User: The target is an integrase from Hydrogenophaga, possibly just one domain of it.

Target sequence: MNLASRQRPHRTPSVKDVARIRSQLEHSISDCPSDAAQRLRKKIAQTRSPQELWLLRNDAYQLISQQHDQSVAADRINRLIRFFEGWLDPKQLVRIK

Starting minibinder: SEELKRRRMKALRKAKELLKEIEKMPDSKEKNTLLKWIRKIISTLENNPNDEISLEIMEQDYELVKKIYEEGQ

Modelled complex:
Amino acid sequence: MNLASRQRPHRTPSVKDVARIRSQLEHSISDCPSDAAQRLRKKIAQTRSPQELWLLRNDAYQLISQQHDQSVAADRINRLIRFFEGWLDPKQLVRIK
Amino acid sequence: SEELKRRRMKALRKAKELLKEIEKMPDSKEKNTLLKWIRKIISTLENNPNDEISLEIMEQDYELVKKIYEEGQ
Repeated sequence: MNLASRQRPHRTPSVKDVARIRSQLEHSISDCPSDAAQRLRKKIAQTRSPQELWLLRNDAYQLISQQHDQSVAADRINRLIRFFEGWLDPKQLVRIK
Repeated sequence: SEELKRRRMKALRKAKELLKEIEKMPDSKEKNTLLKWIRKIISTLENNPNDEISLEIMEQDYELVKKIYEEGQ
């Protein structure tokens, strides 16, 4: 009976909020030239929720690691966290070590 | 390393268990979305056996998918 909570739903992102998040993820791979990077850009462009954009970060990590190294890739993925704040549960926005 | 292999196998077992729970859901858009996400986690774990950072990300993604599944029950 106490399972329903009316308090404080997560914010519903506007089209502009999602576009802002999408732009940051796209920027993280802007210097990755491969066919796989182009496929990811296409997938990012078609993605409309913060949760789904967050779930694409491993694909971005892999591409950045290939273009640069794991340290650069982890740094770029960690820098995305602040743009997802407010859209996902803080417990989900965990840094990569 | 052998510790990395054990973590990956544990993550894979957990993801496959959650997949089975999601498969029991009534057909819906929500079910299809959860299936897409959990199947991607499983595929990534199977295809990237030696990447510790990718494993860390998949462990985090699993927790997000599980949370969304549980909230829908």

All structures and effects discussed here come from computational prediction, not measurement.

What do the binder replacements D51V and E56T do together?

Model: Predicted binding is weaker, so the starting design remains the template. In the binder's loop, D51 hydrogen-bonds to target Y61, which valine cannot do. In helix 3, E56 lies against target I96 and bonds to the K97 backbone, while threonine only grazes I96. Either loss could matter.

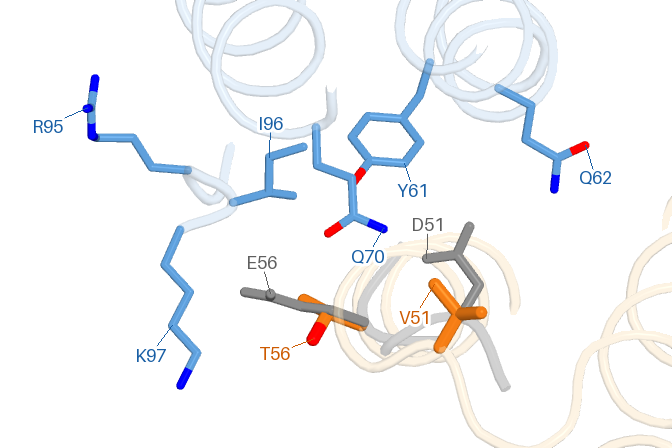
D51V and E56T near target Y61, Q70, I96 and K97, with old side chains gray, new ones orange and target residues blue. Throughout, dashed lines are the polar contacts of just the one model drawn; the discussion ignores those that don't recur across predictions.

User: What about K36Q with Q60M?

Model: This variant underperforms in silico and is dropped. Position 36, in helix 2, has no lasting target contact with either residue. In helix 3, methionine keeps Q60's contact with target V94 but loses its hydrogen bond to R57. The pairing leaves the cause open.

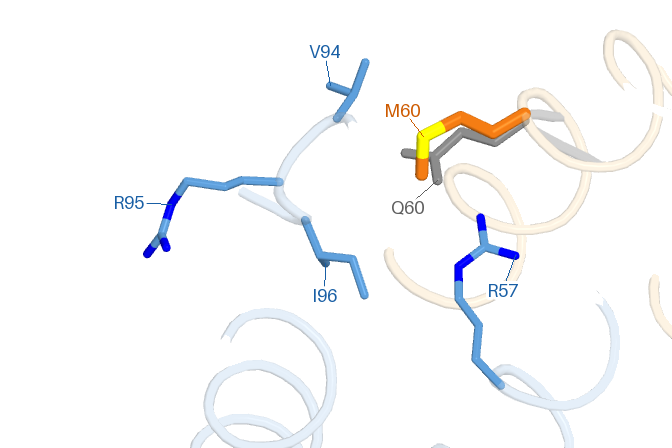
Q60M beside target R57 and V94.

User: And E56K alone?

Model: Predicted binding is about the same, and the template stays. Lysine gives up the contacts with target I96 and K97, which suggests they are dispensable.

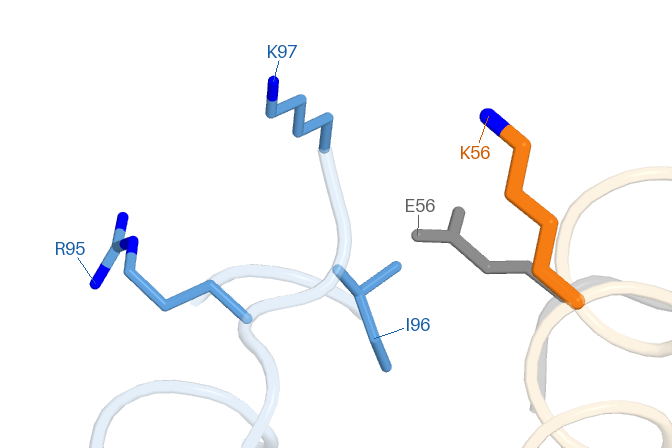
E56K beside target I96 and K97.

User: How does I53L with D61I fare?

Model: It is a far poorer predicted binder and is discarded. In the template's helix 3, I53 rests on target Y61 and Q70, while D61 touches target L55 and forms a salt bridge with R57. Isoleucine cannot supply that charge, but the variant has no reliably modelled placement, so its contacts cannot be compared.

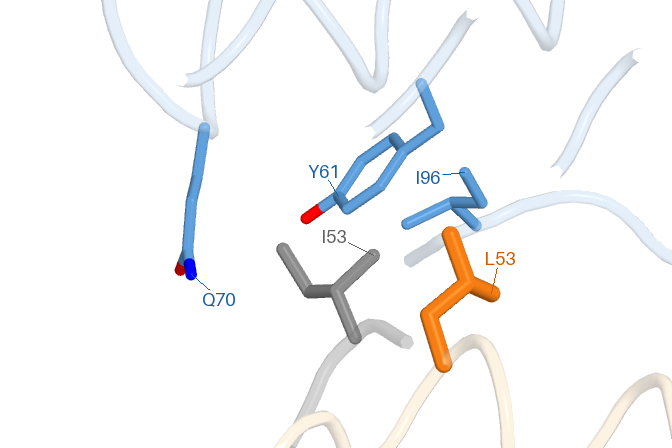
I53L near target Y61, Q70 and I96.

User: What happens with K36R and S54F?

Model: Predicted binding is stronger, and this becomes the template. In helix 3, S54's hydrogen bonds to target N58 and Q62 give way to a phenyl ring lying against N58, Y61 and Q62. Binder K40 and D61 also gain hydrogen bonds to N58. R36 approaches the like-charged target K43, hardly an obvious benefit, so the ring's broader packing is the likelier cause, though it is not isolated here.

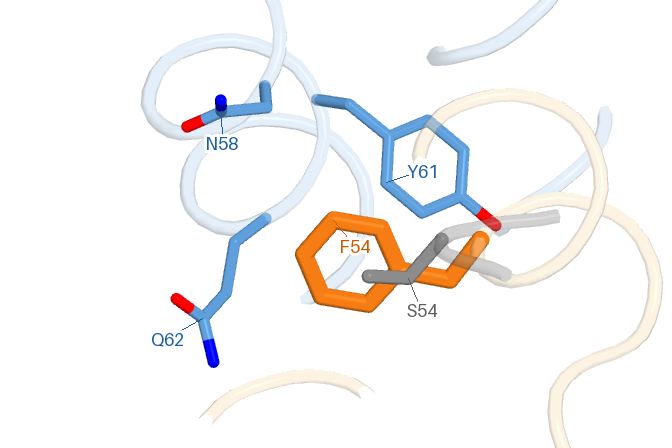
S54F beside target N58, Y61 and Q62.

User: What does N48K do?

Model: It outperforms the template in silico and is carried forward. The loop asparagine only brushes target Q62, and lysine has no steady contact. Binder D51 newly rests against target Q70, but the contacts do not clearly explain the gain.

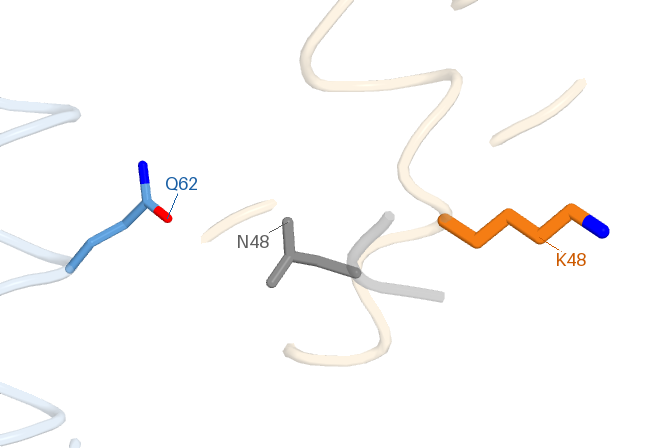
N48K near target Q62.

User: And I53K together with L64F?

Model: The result is a better predicted binder, which takes over as template. K53 keeps isoleucine's contacts with target Y61, A74 and I96, adds Q70, and hydrogen-bonds to the K97 backbone. Lysine suits such a site because its hydrocarbon stem can pack while its tip bonds. Further along helix 3, F64 retains leucine's contacts with target L55 and Q92 and extends to Q51 and W54. Binder W37 also gains contacts with target Q51 and E52. Either replacement, or both, could be responsible.

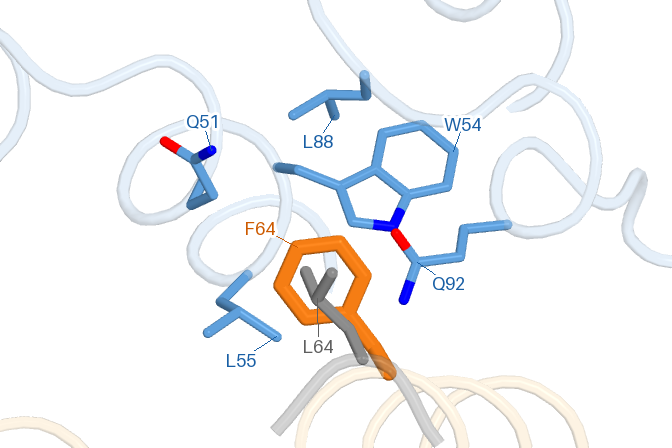
L64F among target Q51, W54, L55 and Q92.

User: What is the effect of F54V with F64L?

Model: Predicted binding is much weaker, so both phenylalanines stay. V54 touches only target Y61, losing N58 and Q62, and L64 no longer reaches target Q51 or W54. Binder R36 and W37 also lose their bonds to target E52. The smaller side chains probably cover too little surface, though their shares cannot be separated.

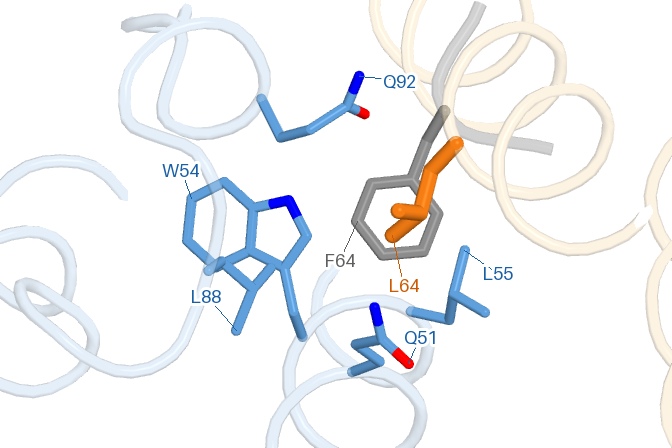
F64L among target Q51, W54, L55 and Q92.

User: How about R36K and K67R?

Model: The variant performs much like the template in silico and is not adopted. Either residue at 36 forms a salt bridge with target E52, and either at 67, late in helix 3, forms one with target D89. R67 also touches target K91, but brings like charges together in doing so.

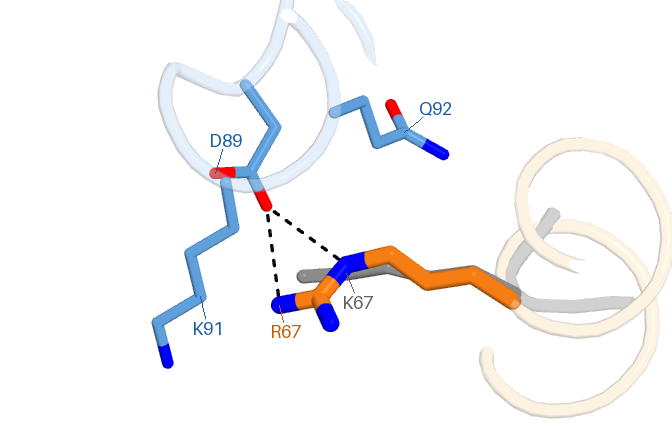
K67R near target D89, K91 and Q92.

User: What does K67S change?

Model: Predicted binding holds level, and the template is unchanged. Serine loses the salt bridge to target D89 and hydrogen-bonds to Q92, while binder F64's backbone bond to Q92 disappears. The bridge appears to add little.

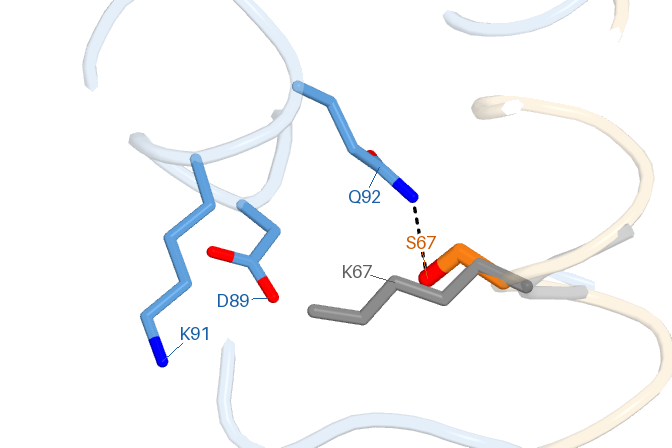
K67S near target D89 and Q92.

User: And D61F with K67H?

Model: This pair underperforms badly in silico and is set aside. F61 still touches target L55 but loses the salt bridge to R57 and the hydrogen bond to N58. H67 makes no persistent contact. Since K67S is tolerated, losing the aspartate is the likelier cause, which would also fit the earlier variant containing D61I.

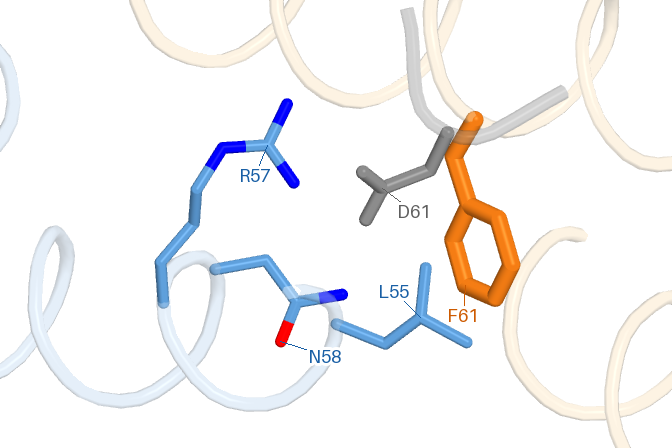
D61F beside target L55, R57 and N58.

User: How does K53E compare?

Model: It is a poorer predicted binder, so K53 stays. Glutamate keeps target Y61 and I96 but loses Q70, A74 and the bond to the K97 backbone. It is shorter than lysine and cannot donate a hydrogen bond, which may explain the difference.

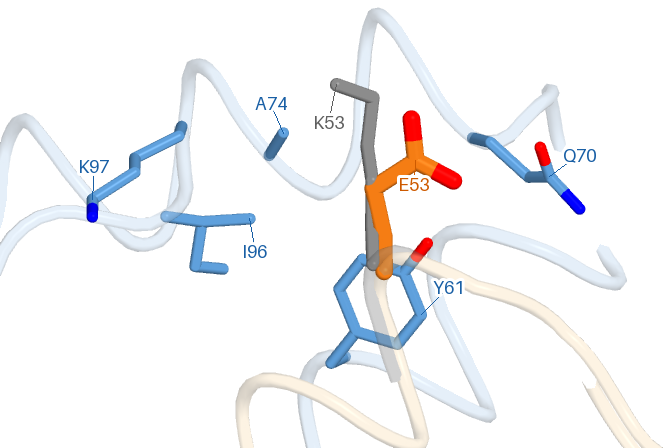
K53E among target Y61, Q70, A74, I96 and K97.

User: What about D51N?

Model: Predicted binding is weaker, and D51 is retained. Despite its similar shape, asparagine loses both the hydrogen bond and the packing with target Y61, keeping only Q70. Binder K53 also slips off target A74. A charged aspartate is probably the better acceptor for the tyrosine hydroxyl, consistent with the variant containing D51V.

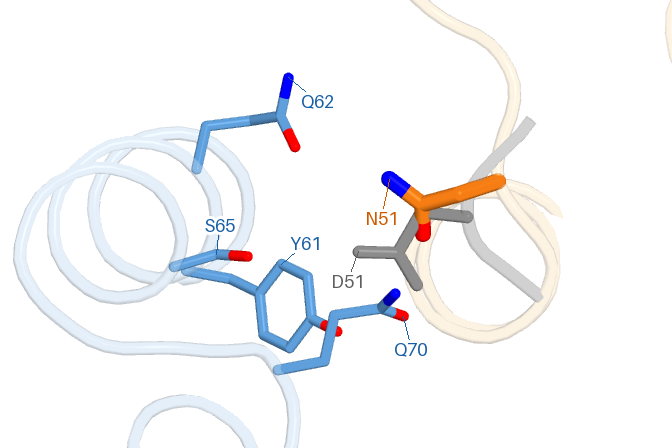
D51N near target Y61 and Q70.

User: What comes of K67N?

Model: It is a comparable predicted binder, and the template stands. Asparagine just skims target Q92 and has no salt bridge to D89, again suggesting that this position is permissive.

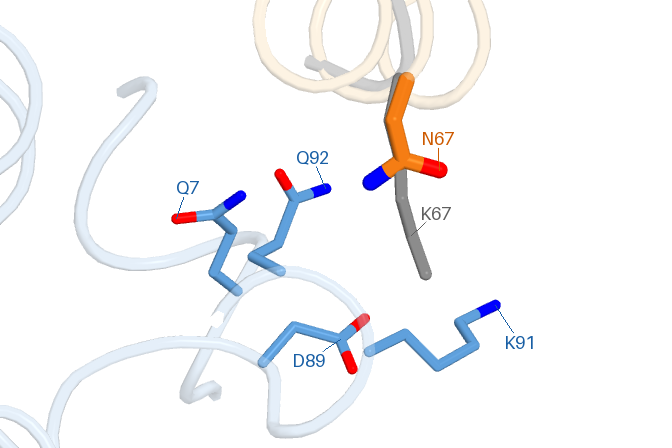
K67N near target D89 and Q92.

User: And Q60Y?

Model: Predicted binding is essentially unchanged, so Q60 remains. Tyrosine stays against target V94 but gives up the hydrogen bonds to R57 and the R95 backbone. Those bonds seem optional, so losing the one to R57 does not readily explain the earlier K36Q and Q60M result.

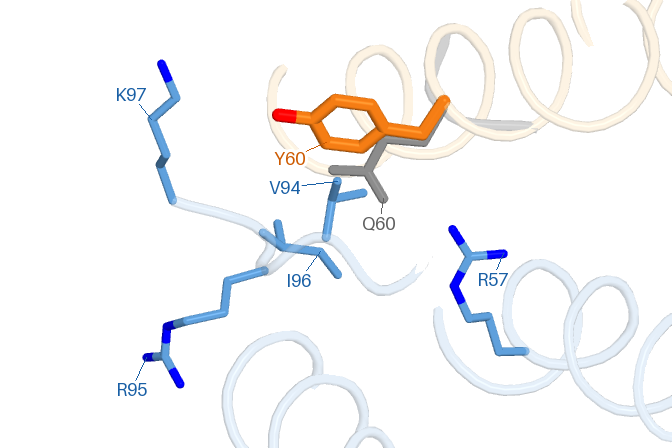
Q60Y near target R57, V94 and R95.

User: What does F64E do?

Model: It makes a much poorer predicted binder and is not kept. Glutamate touches only target Q92, abandoning Q51, W54 and L55, and binder W37 loses its hydrogen bond to target E52. A charged group is probably ill suited to the nonpolar surface that the ring covers.

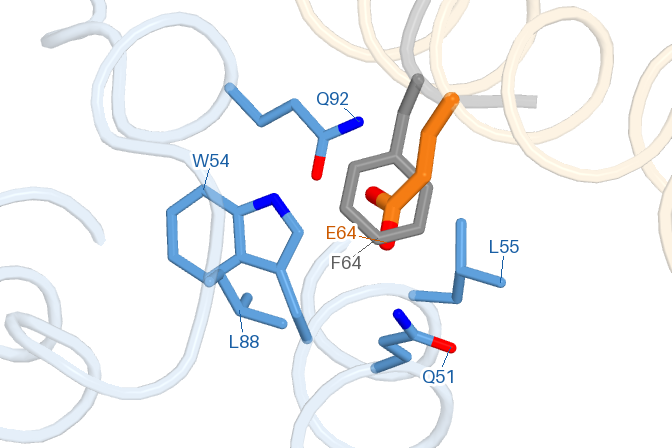
F64E among target Q51, W54, L55 and Q92.

User: How does F54N fare?

Model: It underperforms in silico, leaving F54 in place. Asparagine hydrogen-bonds to target N58 and touches Y61, but no longer packs against N58 or Q62. Binder D61 loses its bond to N58, while binder K48 gains one to Q62. As with serine, polar bonds seem not to make up for the ring's coverage.

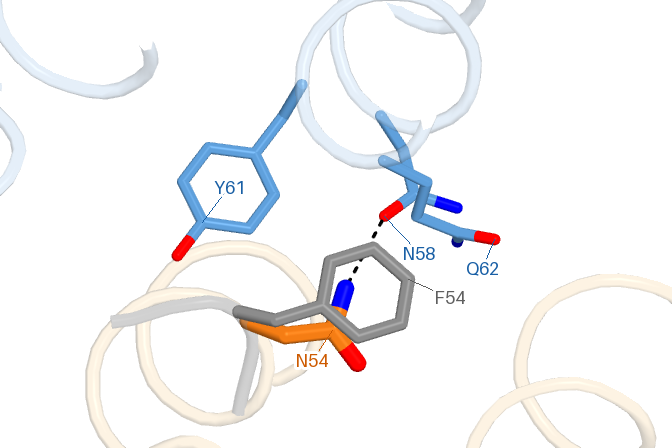
F54N beside target N58, Y61 and Q62.

User: What about E56R?

Model: It matches the template in silico and is not taken up. Arginine only grazes target K97, losing the backbone bond and the I96 contact. As with E56K, neither the lost contacts nor the reversed charge seems to matter much.

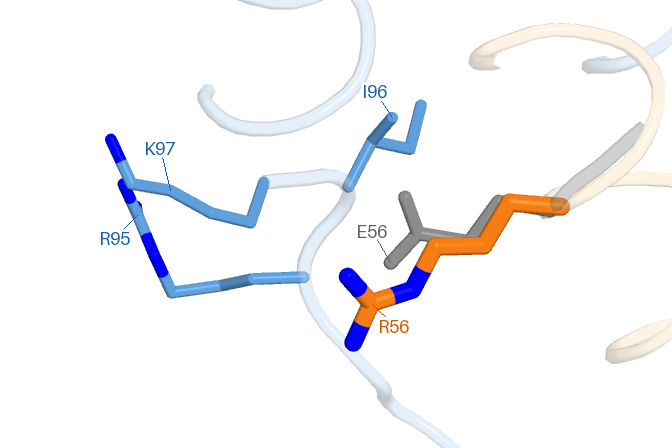
E56R beside target I96 and K97.

User: Which design is best overall, and what does this target want from a binder?

Model: The best carries K36R, N48K, I53K, S54F and L64F. It is a far better predicted binder than the starting design, with a confidently modelled interface.

Final sequence: SEELKRRRMKALRKAKELLKEIEKMPDSKEKNTLLRWIRKIISTLENKPNDEKFLEIMEQDYEFVKKIYEEGQ

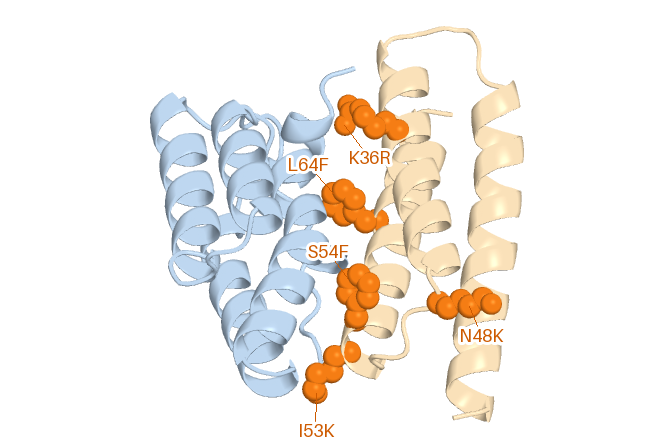
The final complex, with the target pale blue, the binder pale orange and side chains that differ from the start as orange spheres.

The predictions favor an interface carried mainly by binder helix 3, with two aromatic anchors: F54 against target N58, Y61 and Q62, and F64 against target Q51, W54, L55 and Q92. Between them, they favor aspartate at 61, paired with target R57 and N58, although it is never replaced alone. Around target Y61, they favor aspartate at 51 and a long side chain at 53 that can both pack and donate a hydrogen bond, as lysine does. Lysine at 48 is preferred for unclear reasons. Binder W37, K40, I57 and M58 also contact the target, but are never varied.

Binder positions 56 and 67 tolerate several residues, and 60 accepts tyrosine. The predictions argue against small or polar side chains at the aromatic anchors, glutamate at 53, and removing the negative charge at 51 or, probably, 61.